Mutating an antibody Fv against a STAS/SEC14 domain protein

The starting design was an antibody Fv set against the N-terminal strand and a nearby helix of a STAS/SEC14 domain-containing protein from Flavobacteriaceae. Every structure and binding outcome described here was computed, not measured.

Target: MSMFYNYDLGGAKIFIFDEFLVNQIEEGETVTPKDNEILRKIIDRHFSNKPVIYISNRHFSYSVDPLTYLTTSKIHNLLAIAIVTDKPVARDNAQFESNFYSKPFKIFDTLSQAMEWVHKVILEEYEG

Starting design: VH: EVTLKESGPALVKPTQTLTLTCTFSGFSLSSSGMVVGWIRQPPGKALEWLANINGDDNKHYNPSLKNRLTISKDTSKNQVVLTMTNMDPVDTATYYCARWETNSFAVWGQGTMVTVSS VL: DIQMTQSPSSLSASVGDRVTITCLASEDILGFLAWYQQKPGKAPKLLIYAADKLESGVPSRFSGSGSGTDYTLTISSLQPEDFATYYCQQNFSPPLTFGGGTKVEIK

In silico complex, binder last:
Amino acid sequence: MSMFYNYDLGGAKIFIFDEFLVNQIEEGETVTPKDNEILRKIIDRHFSNKPVIYISNRHFSYSVDPLTYLTTSKIHNLLAIAIVTDKPVARDNAQFESNFYSKPFKIFDTLSQAMEWVHKVILEEYEG
Amino acid sequence: EVTLKESGPALVKPTQTLTLTCTFSGFSLSSSGMVVGWIRQPPGKALEWLANINGDDNKHYNPSLKNRLTISKDTSKNQVVLTMTNMDPVDTATYYCARWETNSFAVWGQGTMVTVSS
Amino acid sequence: DIQMTQSPSSLSASVGDRVTITCLASEDILGFLAWYQQKPGKAPKLLIYAADKLESGVPSRFSGSGSGTDYTLTISSLQPEDFATYYCQQNFSPPLTFGGGTKVEIK
Repeated sequence: MSMFYNYDLGGAKIFIFDEFLVNQIEEGETVTPKDNEILRKIIDRHFSNKPVIYISNRHFSYSVDPLTYLTTSKIHNLLAIAIVTDKPVARDNAQFESNFYSKPFKIFDTLSQAMEWVHKVILEEYEG
Repeated sequence: EVTLKESGPALVKPTQTLTLTCTFSGFSLSSSGMVVGWIRQPPGKALEWLANINGDDNKHYNPSLKNRLTISKDTSKNQVVLTMTNMDPVDTATYYCARWETNSFAVWGQGTMVTVSS
Repeated sequence: DIQMTQSPSSLSASVGDRVTITCLASEDILGFLAWYQQKPGKAPKLLIYAADKLESGVPSRFSGSGSGTDYTLTISSLQPEDFATYYCQQNFSPPLTFGGGTKVEIK
């Protein structure tokens, strides 16, 4: 899989692929429902109504406003969230956040593992 | 220091294929996230984006021209090559290559003028 | 495709004047907009990226603003070396598109 496009938001970098996007948020940022408005418009532009999976690549420490996941759940073609981190604290934080997201949410050690899962989720979506 | 320089023919006849080479230094296109693009400018007119290529060989083409454009790279030579088929006098322009950084074309070559004439 | 409409197409101003150039996108581009300066016979030069961020080495009299579909380049005190054509460009989505340009002439 290869990247089609990328964005530098100043506080985050977003990488667009065929069936997923990767969001890498900078150190010390807080993710809010307003940030999801930006995400939704990016998804609409590049995926339209096509299934897409959001991968959060957590290299840095940052916070998520829990209400953010309520608005993320409303993005109809966003099928799932994958979190990538090799850090225990970031894994614990992601596990807590999963309680606020109503669709599939899974945590991986590596981006390659997440991308394999993305492929599986997408295949299941098309098969029914 | 990042530099780019365009090279290719100054004169091309209608229907011929144009091949332009961008030779760059100060960075490598072997890294993902590094992007080089081509932009042209007809005399006295606005800039027009043509194509981009990155280190993972991901390519974007201006859809109005995509059947005529091919972009490729030679990472070992620090070169990006643009090929444009079926040239027409309306394609007369200065052609630039540029490095994409922070969602913009931050460093440009000097440009090369290409005239398409009988 | 996202169309960029730039206005005015040309203007004349005196040294020291405040100059404002506008760029209108056909749809929301989320601040993914750059401004370029081009002097006659030269390649374009990046001035502003991400709508309002000044490129390194660019004089602070240049500033960018705007959001959604409406964006503005401002030169707070026009200098003789600012005689040039200015272009906006959206980079929210390919195809990457430029405005038609604004030629700034010094009186």

Residues are numbered sequentially along each chain. Heavy-chain N58, H60 and N103 hydrogen-bonded to the target backbone between M3 and D8. The light chain covered target Y5 and Y7, while its E27 and D28 formed salt bridges with R45 and K41, respectively, on the target helix. Each mutant was built from, and compared with, the best design so far, called the incumbent.

1. The first mutant combined heavy-chain N58L with light-chain L30Y, S93A and P94G. N58 had bonded to the backbone of target M3 and F4; the light-chain residues had touched target K41, R45 and Y5, respectively. The modelled interaction weakened. No reliable pose emerged, so the loss of asparagine's hydrogen bonds was only one possible cause.

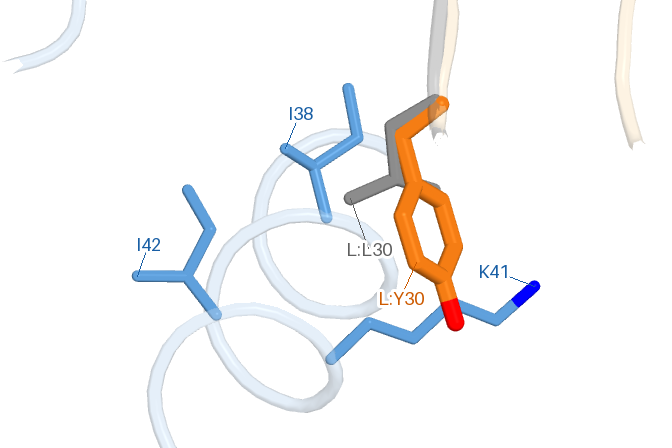
Light-chain L30Y overlaid on the earlier pose, with the old side chain gray, the new one orange, and target I38, K41 and I42 blue. Throughout, dashed lines are the polar contacts of just the one model drawn; the description keeps to bonds found in a majority of the models.

2. Heavy-chain V35W and N103Q accompanied light-chain L96Q. V35 had lacked a steady contact, N103 had touched target Y7 and bonded to the N6 and D8 backbone, and L96 had grazed target Y5. The modelled interaction grew stronger, and this mutant became the incumbent. W35 lay against target F4, Q103 kept the D8 bond, and Q96 still only grazed Y5. The large indole plausibly bridged a gap that valine could not, although its effect was not isolated.

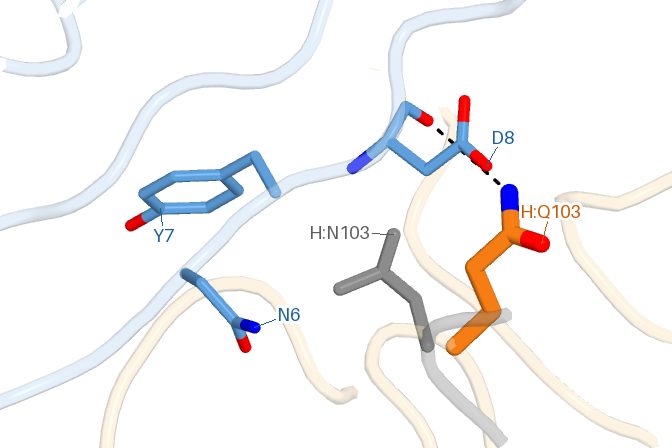
Heavy-chain N103Q beside target N6, Y7 and D8.

3. Heavy-chain S32G was tried with light-chain F92P and S93N. S32 had touched target M3, F92 had nestled among target Y7, I42 and R45, and S93 had hydrogen-bonded to R45. The predicted interaction became much weaker, and the Fv could not be placed with confidence. Proline removed a broad aromatic surface and may also have distorted the loop.

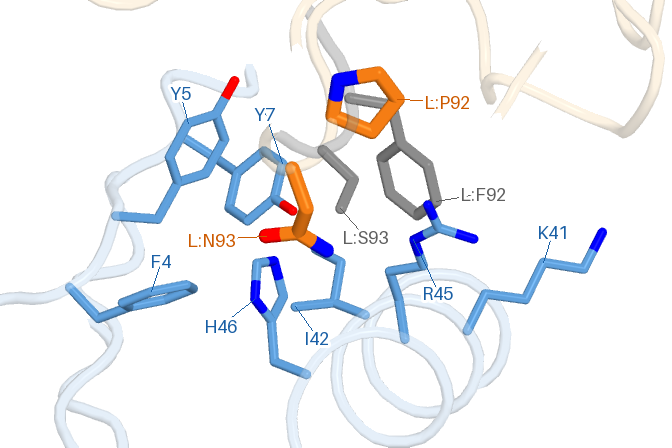
Light-chain F92P and S93N overlaid on the earlier pose near target Y7, I42 and R45.

4. This mutant carried heavy-chain S32G, G33D and S104A with light-chain L30I. S32 had rested on target M3, G33 had skimmed target M3 and N6, S104 had no steady partner, and L30 had touched target K41. A stronger modelled interaction made it the new incumbent. I30 retained K41, while the other new residues made little or no contact. Nearby, heavy-chain W35 gained a hydrogen bond to target N6, and heavy-chain D56 took over from N58 in bonding to the target M3 backbone. The benefit may therefore have come from loops settling differently.

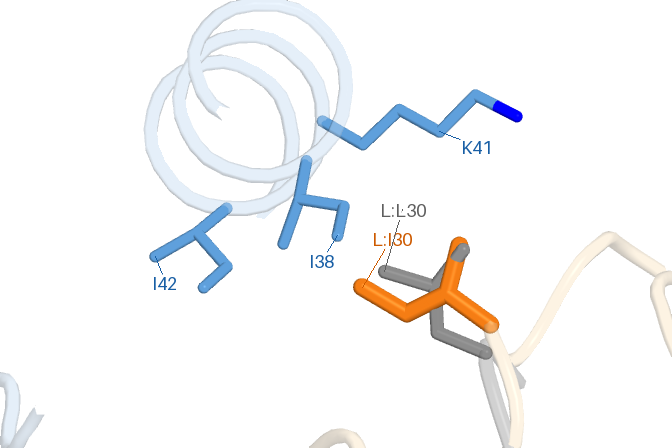
Light-chain L30I beside target I38, K41 and I42.

5. Heavy-chain D56N and N58D were joined by light-chain P94T. D56 had bonded to the target M3 backbone, N58 had bonded to target S2 while touching M3 and F4, and P94 had lain against target Y5. The computed interaction weakened sharply, leaving no dependable pose. Moving the negative charge may have upset the hydrogen bonds, or losing proline may have loosened the light-chain loop.

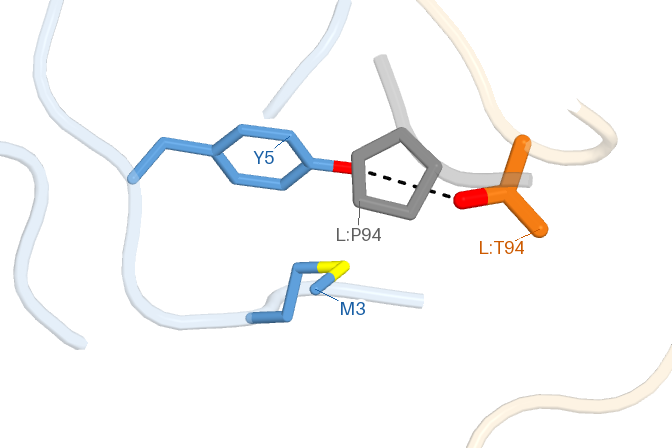
Light-chain P94T beside target M3 and Y5.

6. Next came heavy-chain H60R and Q103H with light-chain I30V. H60 had bonded to the target F4 backbone, Q103 had bonded to the target N6 backbone and touched Y7, and I30 had met target K41. The modelled interaction was far weaker. R60 touched only target Y5, H103 shifted to target D8, and V30 stayed on K41. Heavy-chain W35 also lost F4, suggesting a poorer fit along the strand that a new salt bridge from heavy-chain D33 to target K13 did not offset.

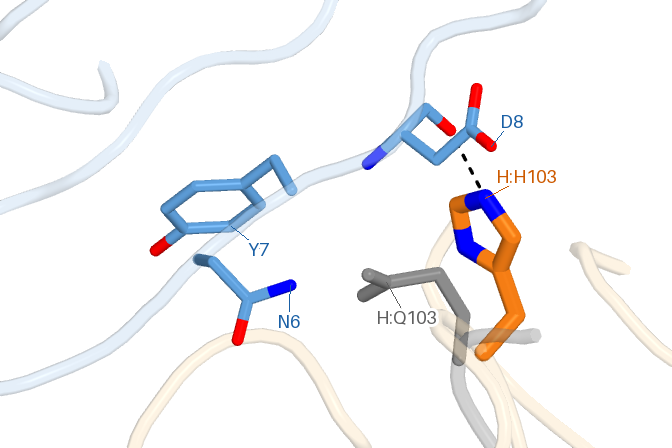
Heavy-chain Q103H beside target N6, Y7 and D8.

7. Heavy-chain D33V was combined with light-chain F32L and F92I. D33 had brushed target M3, N6 and F15; F32 had covered target Y7 and L9, and F92 target Y7, I42 and R45. Predicted binding was much weaker, with no trustworthy pose. Removing both rings around Y7 may have cost too much packing.

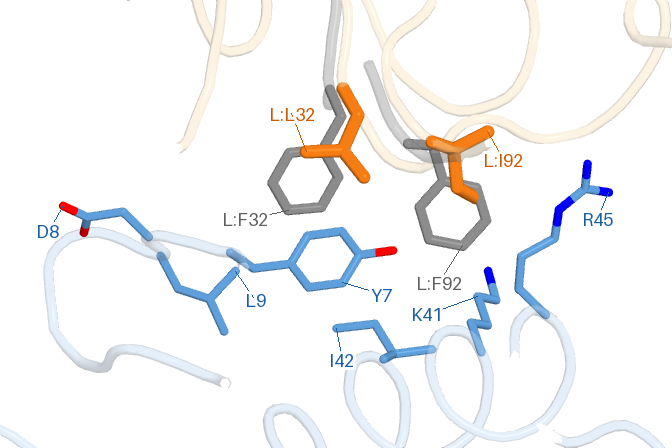
Light-chain F92I and F32L overlaid on the earlier pose near target Y7, L9, I42 and R45.

8. Heavy-chain N58H came with light-chain N91G and S93G. The original residues had hydrogen-bonded to target S2, Y5 and R45, respectively. The modelled interaction was essentially unchanged, and the incumbent stayed. H58 rested on target F4, G93 gave up R45, and G91 kept the Y5 bond. That bond used the binder's backbone, which probably explained why it survived removal of the side chain.

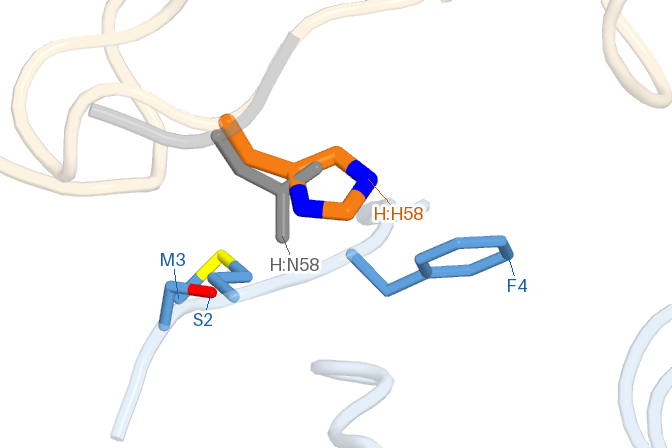
Heavy-chain N58H beside target S2, M3 and F4.

9. Heavy-chain N58H was tried again, now with light-chain F32L and D52S. N58 had contacted target S2, M3 and F4, F32 had covered target Y7 and L9, and D52 had no lasting contact. The modelled interaction strengthened, and all three mutations passed into the incumbent. H58 lay against M3 and F4, and L32 kept Y7 and L9. Heavy-chain D33 and W35 added packing against target N6 and Y5, respectively, and light-chain I30 reached target I42. The smaller leucine may have allowed a closer fit, though the credit could not be divided.

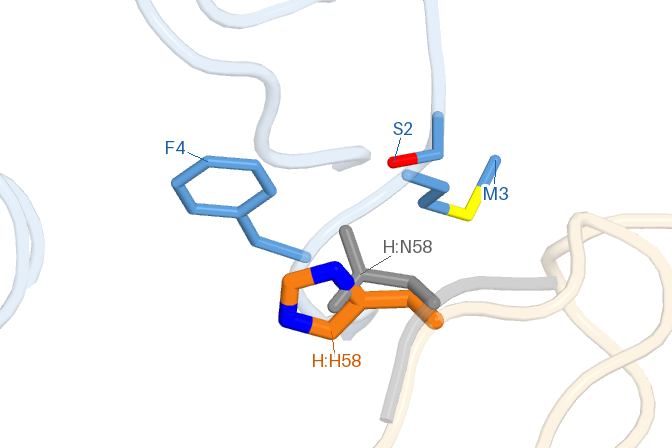
Heavy-chain N58H with target S2, M3 and F4.

10. Heavy-chain G32M and Q103L accompanied light-chain L32I and P94I. G32 had grazed target M3 and N6, Q103 had bonded to the N6 backbone, L32 had touched target Y7 and L9, and P94 target Y5. The result was a far weaker predicted interaction without a settled pose. Leucine's side chain could not replace glutamine's hydrogen bond, one of several possible causes.

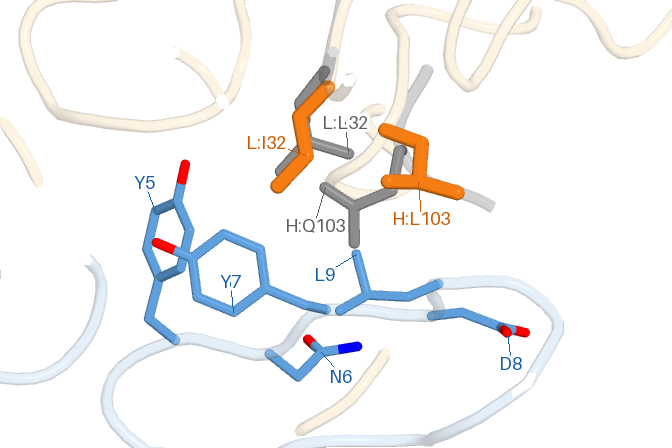
Heavy-chain Q103L and light-chain L32I along target Y5 to L9.

11. The mutations were heavy-chain H60V and W100Y and light-chain N91D and F92Y. H60 had bonded to the target F4 backbone, W100 and N91 had engaged target Y5, and F92 had sat between target Y7 and the helix. The modelled interaction weakened greatly, and no pose was reliable. Valine could not supply histidine's hydrogen bond, and the added hydroxyl at position 92 may have fitted poorly.

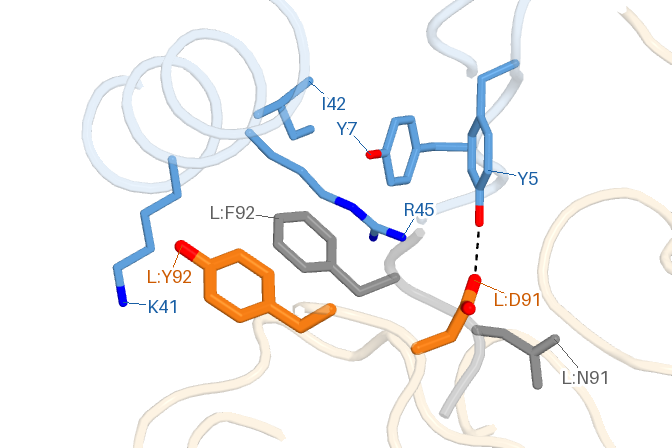
Light-chain F92Y and N91D near target Y5, Y7, I42 and R45.

12. Heavy-chain T102S was paired with light-chain N91D and S93T. T102 had skimmed target D8, the N91 backbone had bonded to target Y5, and S93 to target R45. Predicted strength held about level, so the incumbent remained. S102 and D91 kept their predecessors' contacts, while T93 touched R45 without a hydrogen bond. As in mutant 8, that bond appeared dispensable.

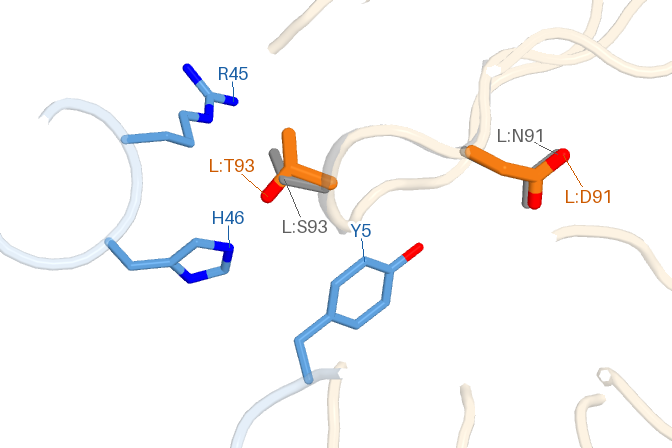
Light-chain S93T and N91D near target Y5, R45 and H46.

13. The heavy chain received D33I, W35V and Q103F. D33 had touched target N6, W35 had covered target F4 and Y5 and bonded to N6, and Q103 had bonded to the N6 backbone. The computed interaction became much weaker, with no convincing placement. None of the replacement side chains could hydrogen-bond, which probably left N6 without its polar partners.

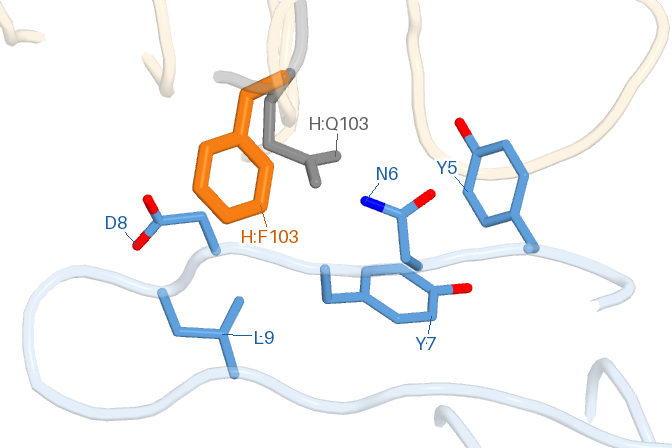
Heavy-chain Q103F overlaid on the earlier pose along target Y5 to L9.

14. Heavy-chain W35F and Q103N were combined with light-chain Q96W. W35 and Q103 had both hydrogen-bonded to target N6, and Q96 to target Y5. The modelled interaction was far weaker and its geometry uncertain. Phenylalanine lacked the indole's hydrogen-bond donor, and tryptophan may have crowded Y5. Asparagine at 103 had reached the strand in the starting design, making it a less obvious cause.

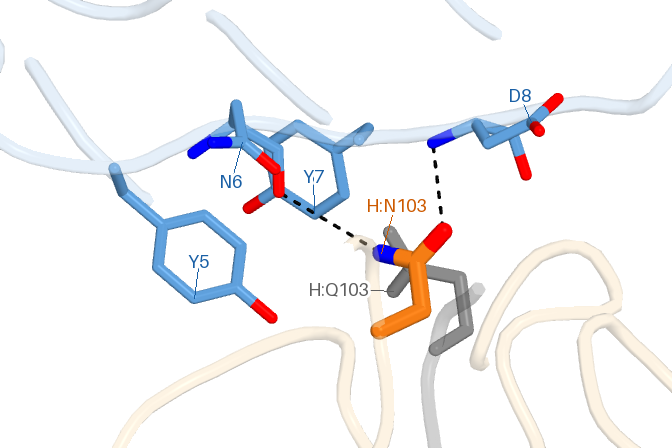
Heavy-chain Q103N along target Y5 to D8.

15. Heavy-chain G32V and D33W came with light-chain F92W. G32 and D33 had lain by target N6, and F92 had contacted target Y7, K41, I42 and R45. Predicted binding weakened steeply, and no clear pose was found. All three mutations added bulk, so crowding was a reasonable guess.

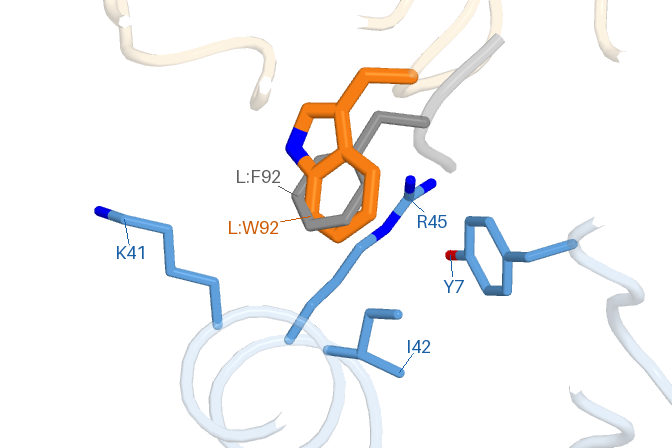
Light-chain F92W among target Y7, K41, I42 and R45.

16. This mutant carried heavy-chain G32V, D56Y and H58L. G32 had brushed target M3 and N6, D56 had touched target S2 and bonded to the M3 backbone, and H58 had covered target M3 and F4. The modelled interaction grew much weaker. V32 met target M3 and F15 and L58 kept its neighbours, but Y56 had no steady contact and heavy-chain W35 lost target F4 and Y5. As in mutant 6, heavy-chain D33 formed a salt bridge with target K13. Peripheral gains apparently did not repay losses along the strand.

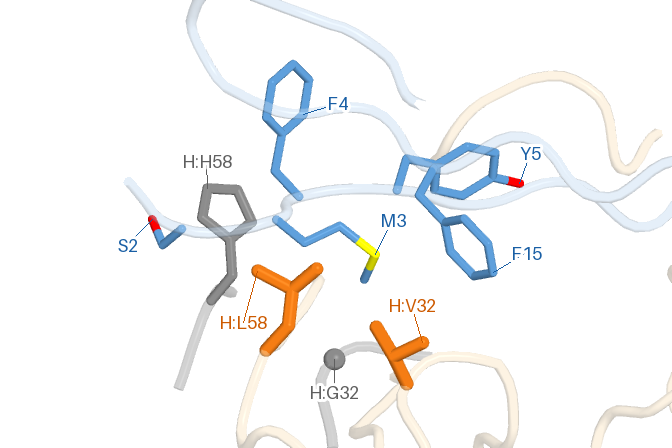
Heavy-chain H58L and G32V near target M3, F4 and F15.

17. Heavy-chain D33N and H58Q accompanied light-chain F92R. D33 had touched target N6, H58 target M3 and F4, and F92 target Y7, K41, I42 and R45. The predicted interaction was far weaker, with no secure pose. Arginine's positive charge may have been repelled by K41 and R45.

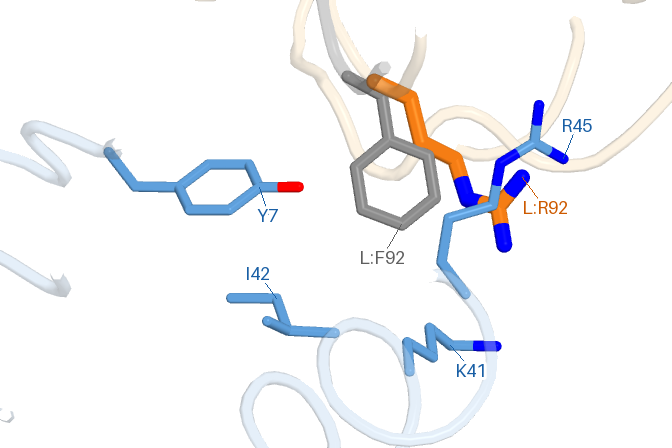
Light-chain F92R overlaid on the earlier pose among target Y7, K41, I42 and R45.

The best design overall was mutant 9. It carried heavy-chain S32G, G33D, V35W, N58H, N103Q and S104A, with light-chain L30I, F32L, D52S and L96Q. Its modelled interaction was far stronger than that of the starting design, although confidence in its predicted interface was only moderate.

Final design: VH: EVTLKESGPALVKPTQTLTLTCTFSGFSLSSGDMWVGWIRQPPGKALEWLANINGDDHKHYNPSLKNRLTISKDTSKNQVVLTMTNMDPVDTATYYCARWETQAFAVWGQGTMVTVSS VL: DIQMTQSPSSLSASVGDRVTITCLASEDIIGLLAWYQQKPGKAPKLLIYAASKLESGVPSRFSGSGSGTDYTLTISSLQPEDFATYYCQQNFSPPQTFGGGTKVEIK

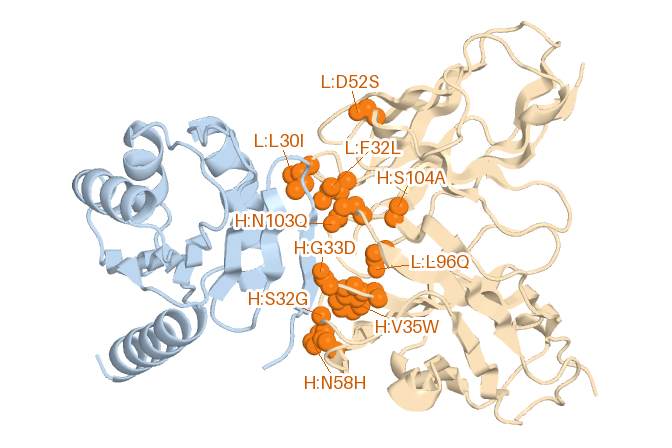
The final complex, with the target pale blue, the binder pale orange and side chains that differ from the start as orange spheres.

The predictions favored a binder that hydrogen-bonded along the target's N-terminal strand while covering its aromatic side chains. On the heavy chain, this meant polar N54, D56, H60 and Q103 facing the target backbone, H58 against target M3 and F4, and a large ring with a hydrogen-bond donor, W35, beside target F4, Y5 and N6. On the light chain, it meant F92 between target Y7 and the helix, P94 and Q96 at target Y5, hydrophobic residues at 30 and 32, and acidic E27 and D28, never varied, opposite target R45 and K41. Light-chain positions 91 and 93 tolerated some change.

Because mutations always came in groups, the cautions remained inferences. The predictions disfavored replacing light-chain F92 or P94, enlarging heavy-chain G32, stripping hydrogen-bonding groups from heavy-chain positions 35, 60 and 103, replacing heavy-chain D56, or trading contacts along the strand for new ones at the periphery.